# A nanobody on the acidic face of a tail assembly chaperone

A glutamate on a loop of the target sat in a cradle of hydrogen bonds, offered by tyrosines and an asparagine on the starting nanobody. The target was the tail assembly chaperone from Ceetrepovirus, and beside that loop its helices presented a mix of hydrophobic and acidic side chains.

Target sequence: MAKFEDMLTKAQARAKASKKNKEPFVIEIEGETYSIDYPDAQAYLEMSTLDESEILQQMKVVFRNNPRAFNALMRSLAGQPAEVIEVVLDEMFAFWNDDSLAQPGKSKA

Starting nanobody: QLQLVESGGGLVQAGGSMRLSCAASRNIILYILGWHRQAPGKQRELVAKIRSDKTDYADSVKGRFTISRDNTKNTVYLQMNSLKVEDTAVYYCAAVYIITQNLYWGQGTQVTVSS

Predicted structure:
């Protein structure tokens, strides 16, 4: 008989060994500081159902536990070039994730 | 789903130059883009990657290869200069969506460097 608690313990050990940064991402927008949590398993499942072209919906899932940060970011985008979206999301996910284009089965070059 | 199509490969003399292109089926904003290569009997290896404006290269190609992208054309390039026989391989375009980490590969293009 499989127990979820045993699976959870195994998954937590794998997550710790992955060397991914799971700390909240901290960003200052218009003088205010916001903390964005690393996406949990539920957020990951929601994002996996969205088309990758649906950037706004993806962002809503990423920010769902901090709607004040989402609203502040959306306000700050007004009048800004589209590249701002790329930079913000790239820095957030670079903070959390290792480069996934690393060579299969090999150390980084 | 993101589709990637490589072009520009072929036969080239050692010391020569070649430019590979990779056309994406949609915009490439929010993707990490890169080139891998696989020589016969060897494992596929990362050659170059571009993330936003940051580039990274395998030691074996630094100073000779340049990765770049044109977001308006949804295209990634690999400029290969001072080619060596050891650069002979099938070159693959790769992309990772930064949010979900979904990985996409092209079908590959053969590059053959003759002495």

Every structure here, and every gain, loss or neutral effect, is a computational estimate rather than a measurement. A script chose the substitutions and applied them to the best design so far, called the reference. Residues are numbered sequentially along each chain, not by an antibody scheme, and the cradled target glutamate is E52.

## Where CDR1 and CDR3 meet the target

R26Y+S52F+I99F was predicted to weaken binding relative to the starting design. In the binder's CDR1, R26 had formed a salt bridge with target D51, whereas tyrosine only grazed target E52. In CDR2, phenylalanine at 52 settled against target E83, E86 and V87. In CDR3, I99 had rested on target M47 and F93, and phenylalanine kept M47 but exchanged F93 for I55, Q58, M59, V62 and L89. The added packing apparently did not repay what was lost, though no single substitution can be blamed.

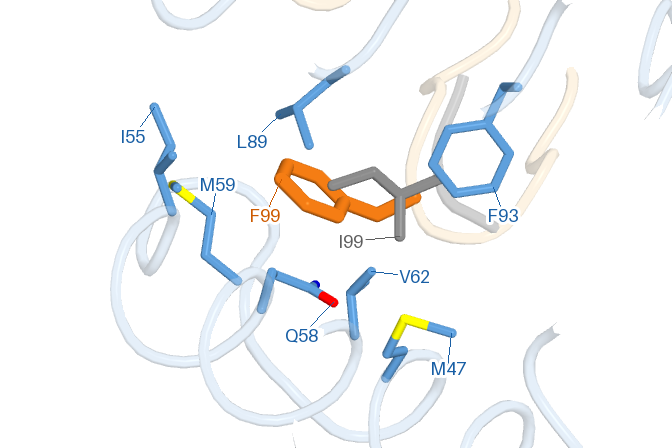
I99F beside target M47, I55, Q58, M59, V62, L89 and F93, with the old side chain in gray, the new one in orange and target residues in blue. Only one of the repeated predictions is pictured each time, with dashes for its possible hydrogen bonds; a bond that most other predictions lack is treated as absent in the text.

L30T+Y31M+Y104R was predicted to impair binding severely. Binder L30 had nestled against target I55, E86 and L89, while Y31 and Y104 both hydrogen-bonded to target E52. The variant could not be placed reliably on the target, so its new contacts are unknown. Shrinking a hydrophobic side chain while dismantling part of the glutamate's cradle may have removed too much at once.

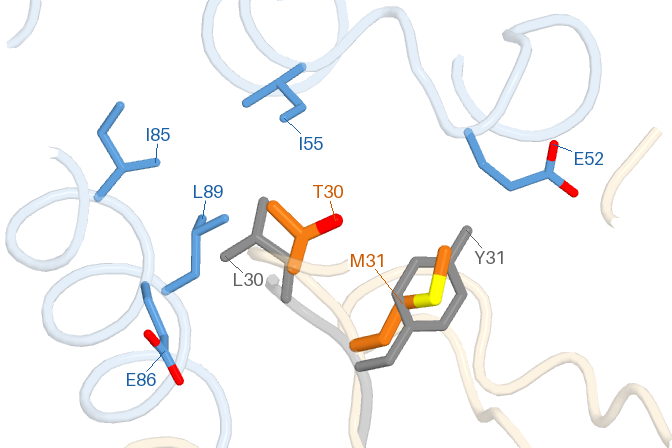
L30T and Y31M with target E52, I55, I85, E86 and L89.

On its own, I99S was predicted to diminish binding sharply. Again no dependable model of the complex emerged. Serine is small and polar, and probably could not replace isoleucine against target M47 and F93. The starting design remained the reference.

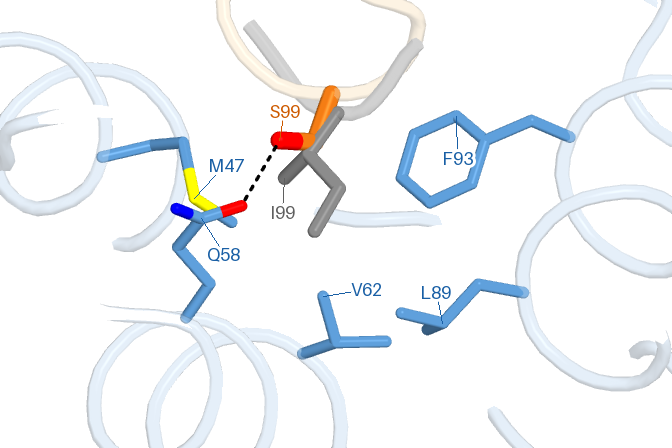
I99S among target M47, Q58, V62, L89 and F93.

## The hydrophobic surfaces around target I55 and M47

I29F was predicted to strengthen binding, and it became the reference. Isoleucine at this CDR1 position had touched only target E86, but phenylalanine also reached I55, A82 and I85. A broad ring suits such a nonpolar patch, and covering it plausibly explains the gain. Elsewhere, binder Y97 acquired a hydrogen bond to target Q58, while binder R51 lost its packing against target D90 and A94 and its hydrogen bond to the D90 backbone.

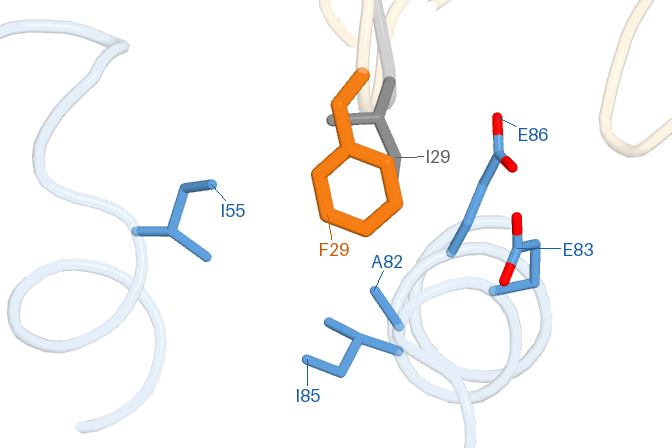
I29F next to target I55, A82, E83, I85 and E86.

Applied to this new reference, I99S was again predicted to weaken binding greatly. This time there was a structure to inspect. Isoleucine had contacted target M47, Q58 and F93, and serine retained only F93. The neighboring binder residue, I98, also slipped off target D90. The shorter side chain seems to have left a largely hydrophobic pocket underfilled.

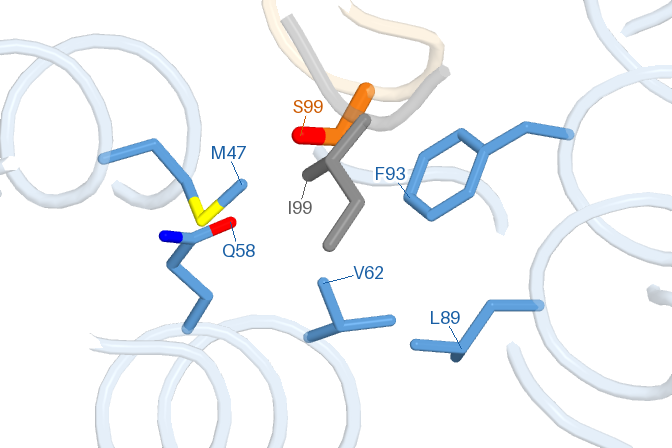
I99S with target M47, Q58, V62, L89 and F93 around it.

For V96L+I98Y+Q101G, all in CDR3, the prediction was strongly impaired binding. Leucine at 96 kept valine's contacts with target S100 and L101. Tyrosine at 98 still lay against target L89 and D90, adding F93 and hydrogen bonds to the backbone of E86 and D90. Glycine, however, gave up glutamine's contact with target N97 and its hydrogen bond to S100. Hydrogen bonds from binder H36 to target L101 and from binder T100 to target E52 also vanished. Glycine may have loosened the loop, or tyrosine may have displaced it, but this variant cannot separate the two.

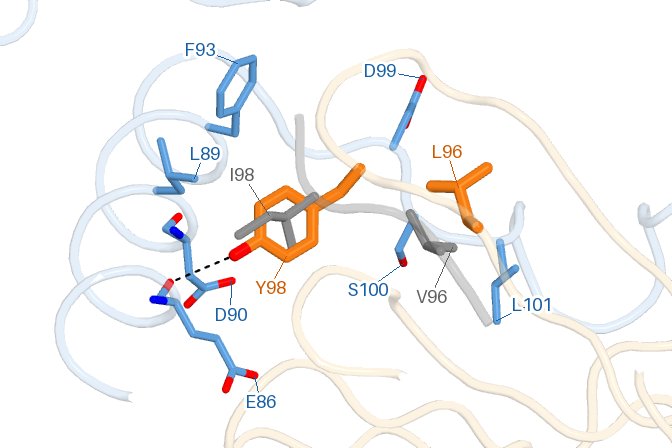
I98Y and V96L with target E86, L89, D90, F93, D99, S100 and L101.

I99W was predicted to diminish binding by a wide margin. Tryptophan kept target M47 and reached V62 and W96, but left Q58 and F93. Farther away, binder F29 lost target I55, and the salt bridge between binder K49 and target D99 broke. The bulky ring probably forced the partners to shift. Together with the serine results, this suggests a pocket that is particular about size in both directions.

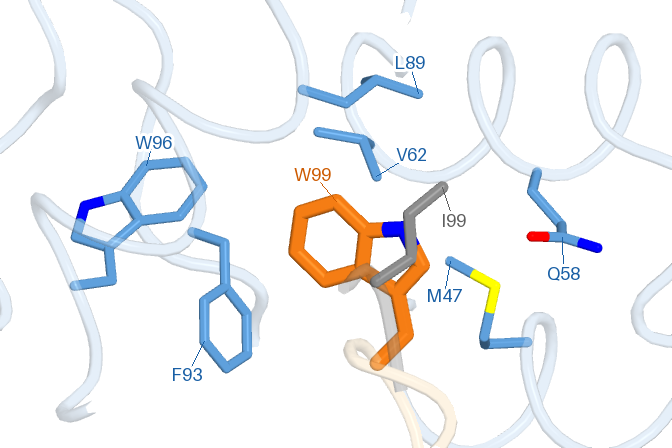
I99W amid target M47, Q58, V62, L89, F93 and W96.

## CDR2, its neighbors and the target's aspartates

F29I+G34A+K49H was predicted to weaken binding substantially. Returning to isoleucine at 29 surrendered target I55, A82 and I85, leaving only E86. Alanine at 34 lost glycine's faint touch on target L101. In CDR2, histidine at 49 merely brushed target A102, where lysine had made a salt bridge with D99. The reversal of I29F likely explains some of the drop, and histidine, shorter than lysine and usually neutral, may have added to it.

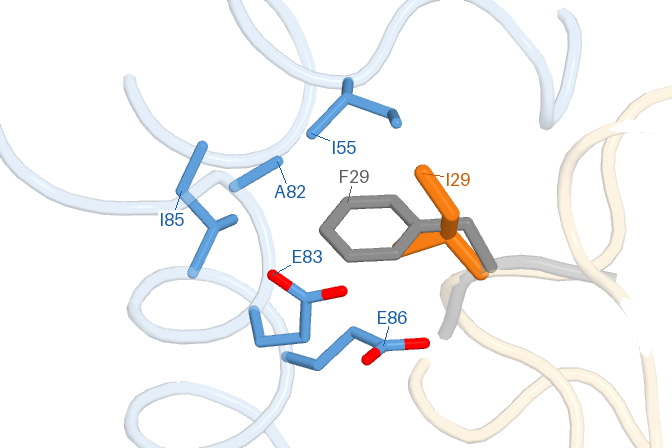
F29I beside target I55, A82, E83, I85 and E86.

Binding was also predicted to diminish with R26M+R51K+I98F. Lysine at 51 preserved the salt bridge to target D90, and phenylalanine at 98 kept target L89 and D90 while adding E86. Methionine at 26 only skimmed target D51 and S53, with no charge to pair with the aspartate. Both variants that removed R26 fared worse, which hints that its salt bridge matters, although neither isolated it.

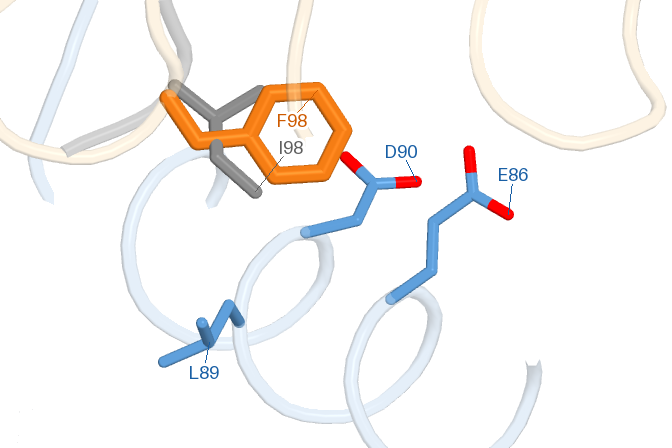
I98F with target E86, L89 and D90.

K54E was predicted to leave binding essentially unchanged, and it was not kept. Neither lysine nor glutamate at this CDR2 position made lasting contact with the target, which probably explains why even a charge reversal was tolerated.

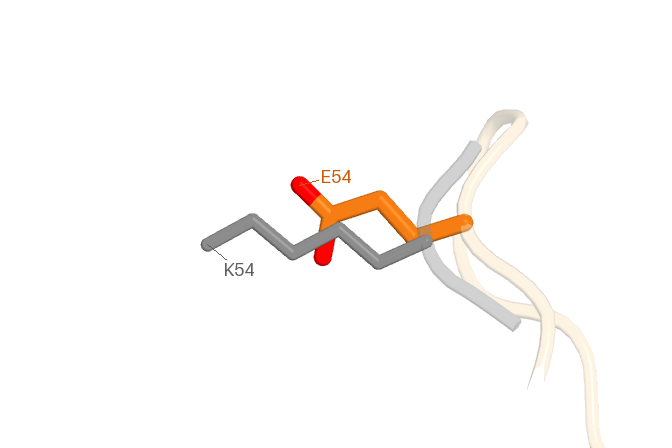
K54E, with no target residue near enough to be drawn.

## Around target E86

L30M was predicted to improve binding and joined I29F in the reference. Methionine touched the same target residues as leucine, namely I55, E86 and L89, but the binder's backbone at position 30 now hydrogen-bonded to E86. An unbranched, flexible side chain may have let CDR1 settle more comfortably against the helix while still covering its nonpolar surface.

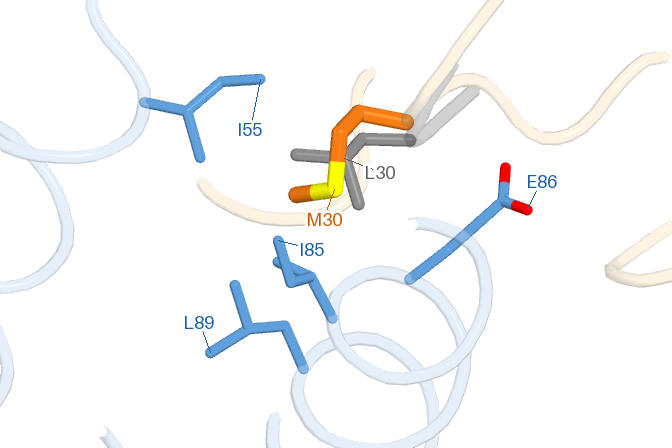
L30M against target I55, I85, E86 and L89.

I28R, also in CDR1, was predicted to impair binding. Isoleucine had scarcely reached target E86, and arginine formed a salt bridge with it. However, the binder's framework residue R69 lost its own bridge to that glutamate. The new arginine seems to have displaced an existing partner, so a contact that looked like an addition was really an exchange.

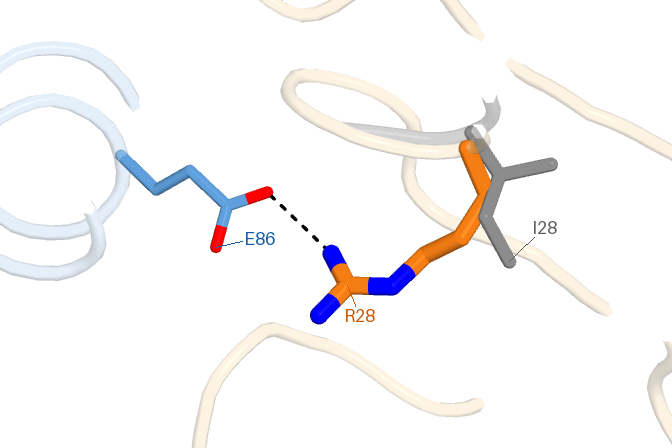
I28R alongside target E86.

Tried again with M30 in place, K54E had no appreciable predicted effect on binding. Neither side chain engaged the target in a sustained way, and the reference kept its lysine.

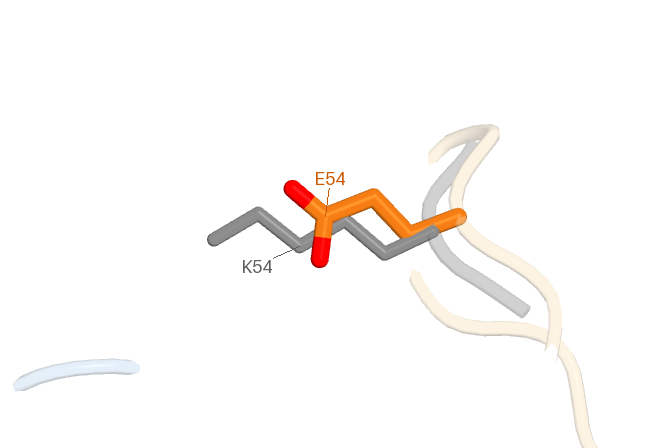
K54E on the binder, with no target residue within drawing range.

F29L was predicted to weaken binding. Phenylalanine had spanned target I55, A82 and E86, while leucine kept the latter two and touched E83 instead of I55. The backbone hydrogen bond from binder M30 also disappeared. New CDR2 contacts, including a salt bridge from binder K54 to target E91, evidently did not compensate. Like isoleucine, leucine failed to reach I55, which suggests that position 29 needs the ring's reach as well as hydrophobicity.

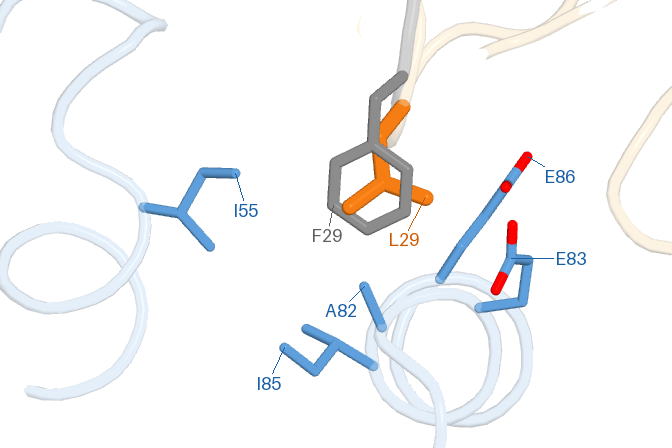
F29L near target I55, A82, E83, I85 and E86.

With M30H, binding was predicted to diminish steeply. Histidine retained contacts with target I55, E86 and L89 and added I85, but the backbone hydrogen bond to E86 was gone. Binder F29 also came away from I55, and binder T100 lost its hydrogen bond to target E52. A rigid, polar ring is probably a poor match for a patch built mostly of isoleucine and leucine, however much of that patch it touches.

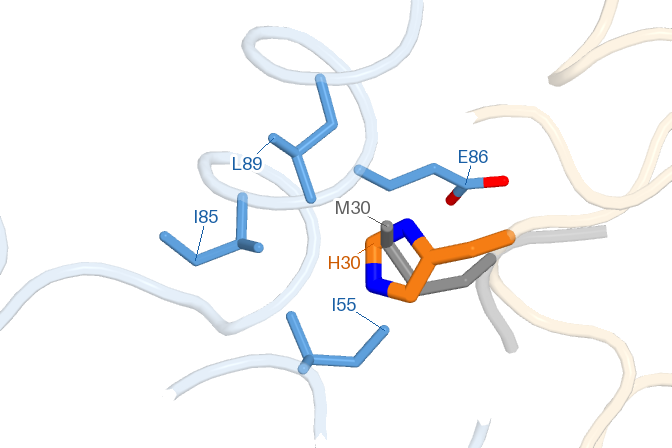
M30H among target I55, I85, E86 and L89.

## The target's stretch from D90 to L101

I32R+D53T+V96L was predicted to boost binding, and all three substitutions were carried forward. In CDR1, I32 had leaned on target L101, whereas arginine formed salt bridges with target D90 and D99. In CDR2, an aspartate with no steady partner became a threonine resting on target V87, removing a negative charge near an acidic surface. Leucine at 96 kept target L101 but not S100.

The new salt bridges are an appealing explanation, since binder K49 and R51 kept their own bridges to the same aspartates, unlike the exchange seen with I28R. Still, the credit belongs to the set. V96L had also appeared in a much poorer variant, so its own contribution is unclear.

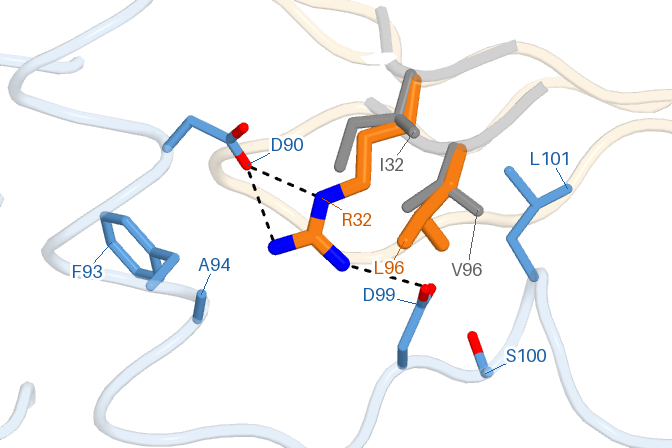
I32R and V96L with target D90, F93, A94, D99, S100 and L101.

A95T, at the base of CDR3, was predicted to make little difference to binding and was not adopted. Alanine and threonine both only grazed target L101. Binder Q43 picked up target P104 and binder I99 picked up target L89, while binder L96 lost L101. These shifts may have roughly cancelled.

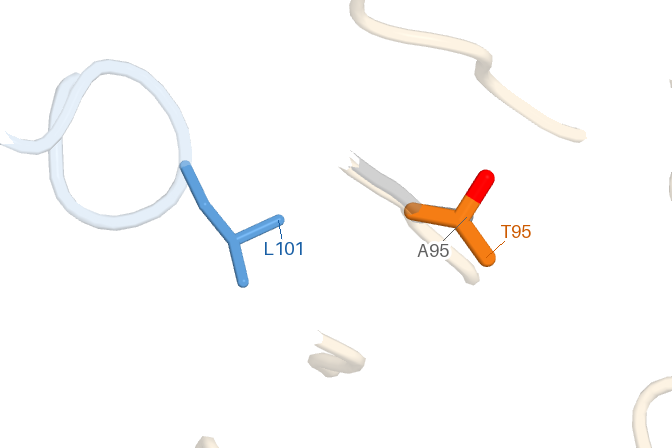
A95T next to target L101.

## The cradle around target E52

Y97H was predicted to hold binding about level, so the reference kept its tyrosine. Histidine preserved this CDR3 position's packing against target E52 and its hydrogen bond to the E52 backbone, but lost the contacts with target Q58. Meanwhile, binder I99 gained target L89 and binder T100 packed against E52. The link to Q58 may be dispensable, or the new packing may have offset its loss.

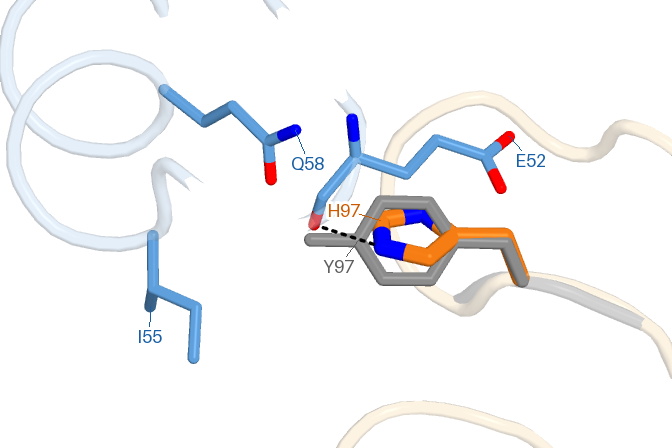
Y97H with target E52, I55 and Q58.

## The interface as a whole

The best design was I29F+L30M+I32R+D53T+V96L, a combination predicted to strengthen binding greatly over the starting nanobody.

Its sequence: QLQLVESGGGLVQAGGSMRLSCAASRNIFMYRLGWHRQAPGKQRELVAKIRSTKTDYADSVKGRFTISRDNTKNTVYLQMNSLKVEDTAVYYCAALYIITQNLYWGQGTQVTVSS

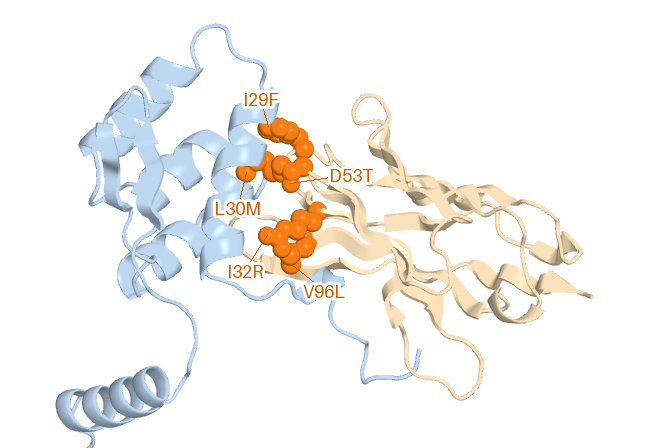
The whole final complex, with the target in pale blue, the binder in pale orange and the side chains that differ from the start as orange spheres.

The predictions favored a binder with closely fitted hydrophobic side chains at positions 29, 30 and 99, where single substitutions gave the clearest evidence. Position 29 did best with phenylalanine, which reached target I55 and A82. Position 30 did best with flexible methionine against target I55 and L89. Position 99 preferred medium-sized isoleucine against target M47 and F93.

Around that core, the favored design answered the target's acids with positive charges and hydrogen-bond donors. Binder R26 paired with target D51, R69 with target E86, and R32, K49 and R51 with the target's D90 and D99 between them. Binder Y31, Y97, T100, N102 and Y104 cradled target E52. Support for these roles is less direct, coming mostly from modelled contacts and combined substitutions. Binder positions 54, 95 and 97 tolerated the replacements tried.

The predictions argued against a smaller aliphatic side chain at 29, a polar ring at 30, and either a small polar or a very bulky residue at 99. They also favored leaving established salt bridges intact, and avoiding a new positive charge that merely takes over another residue's partner.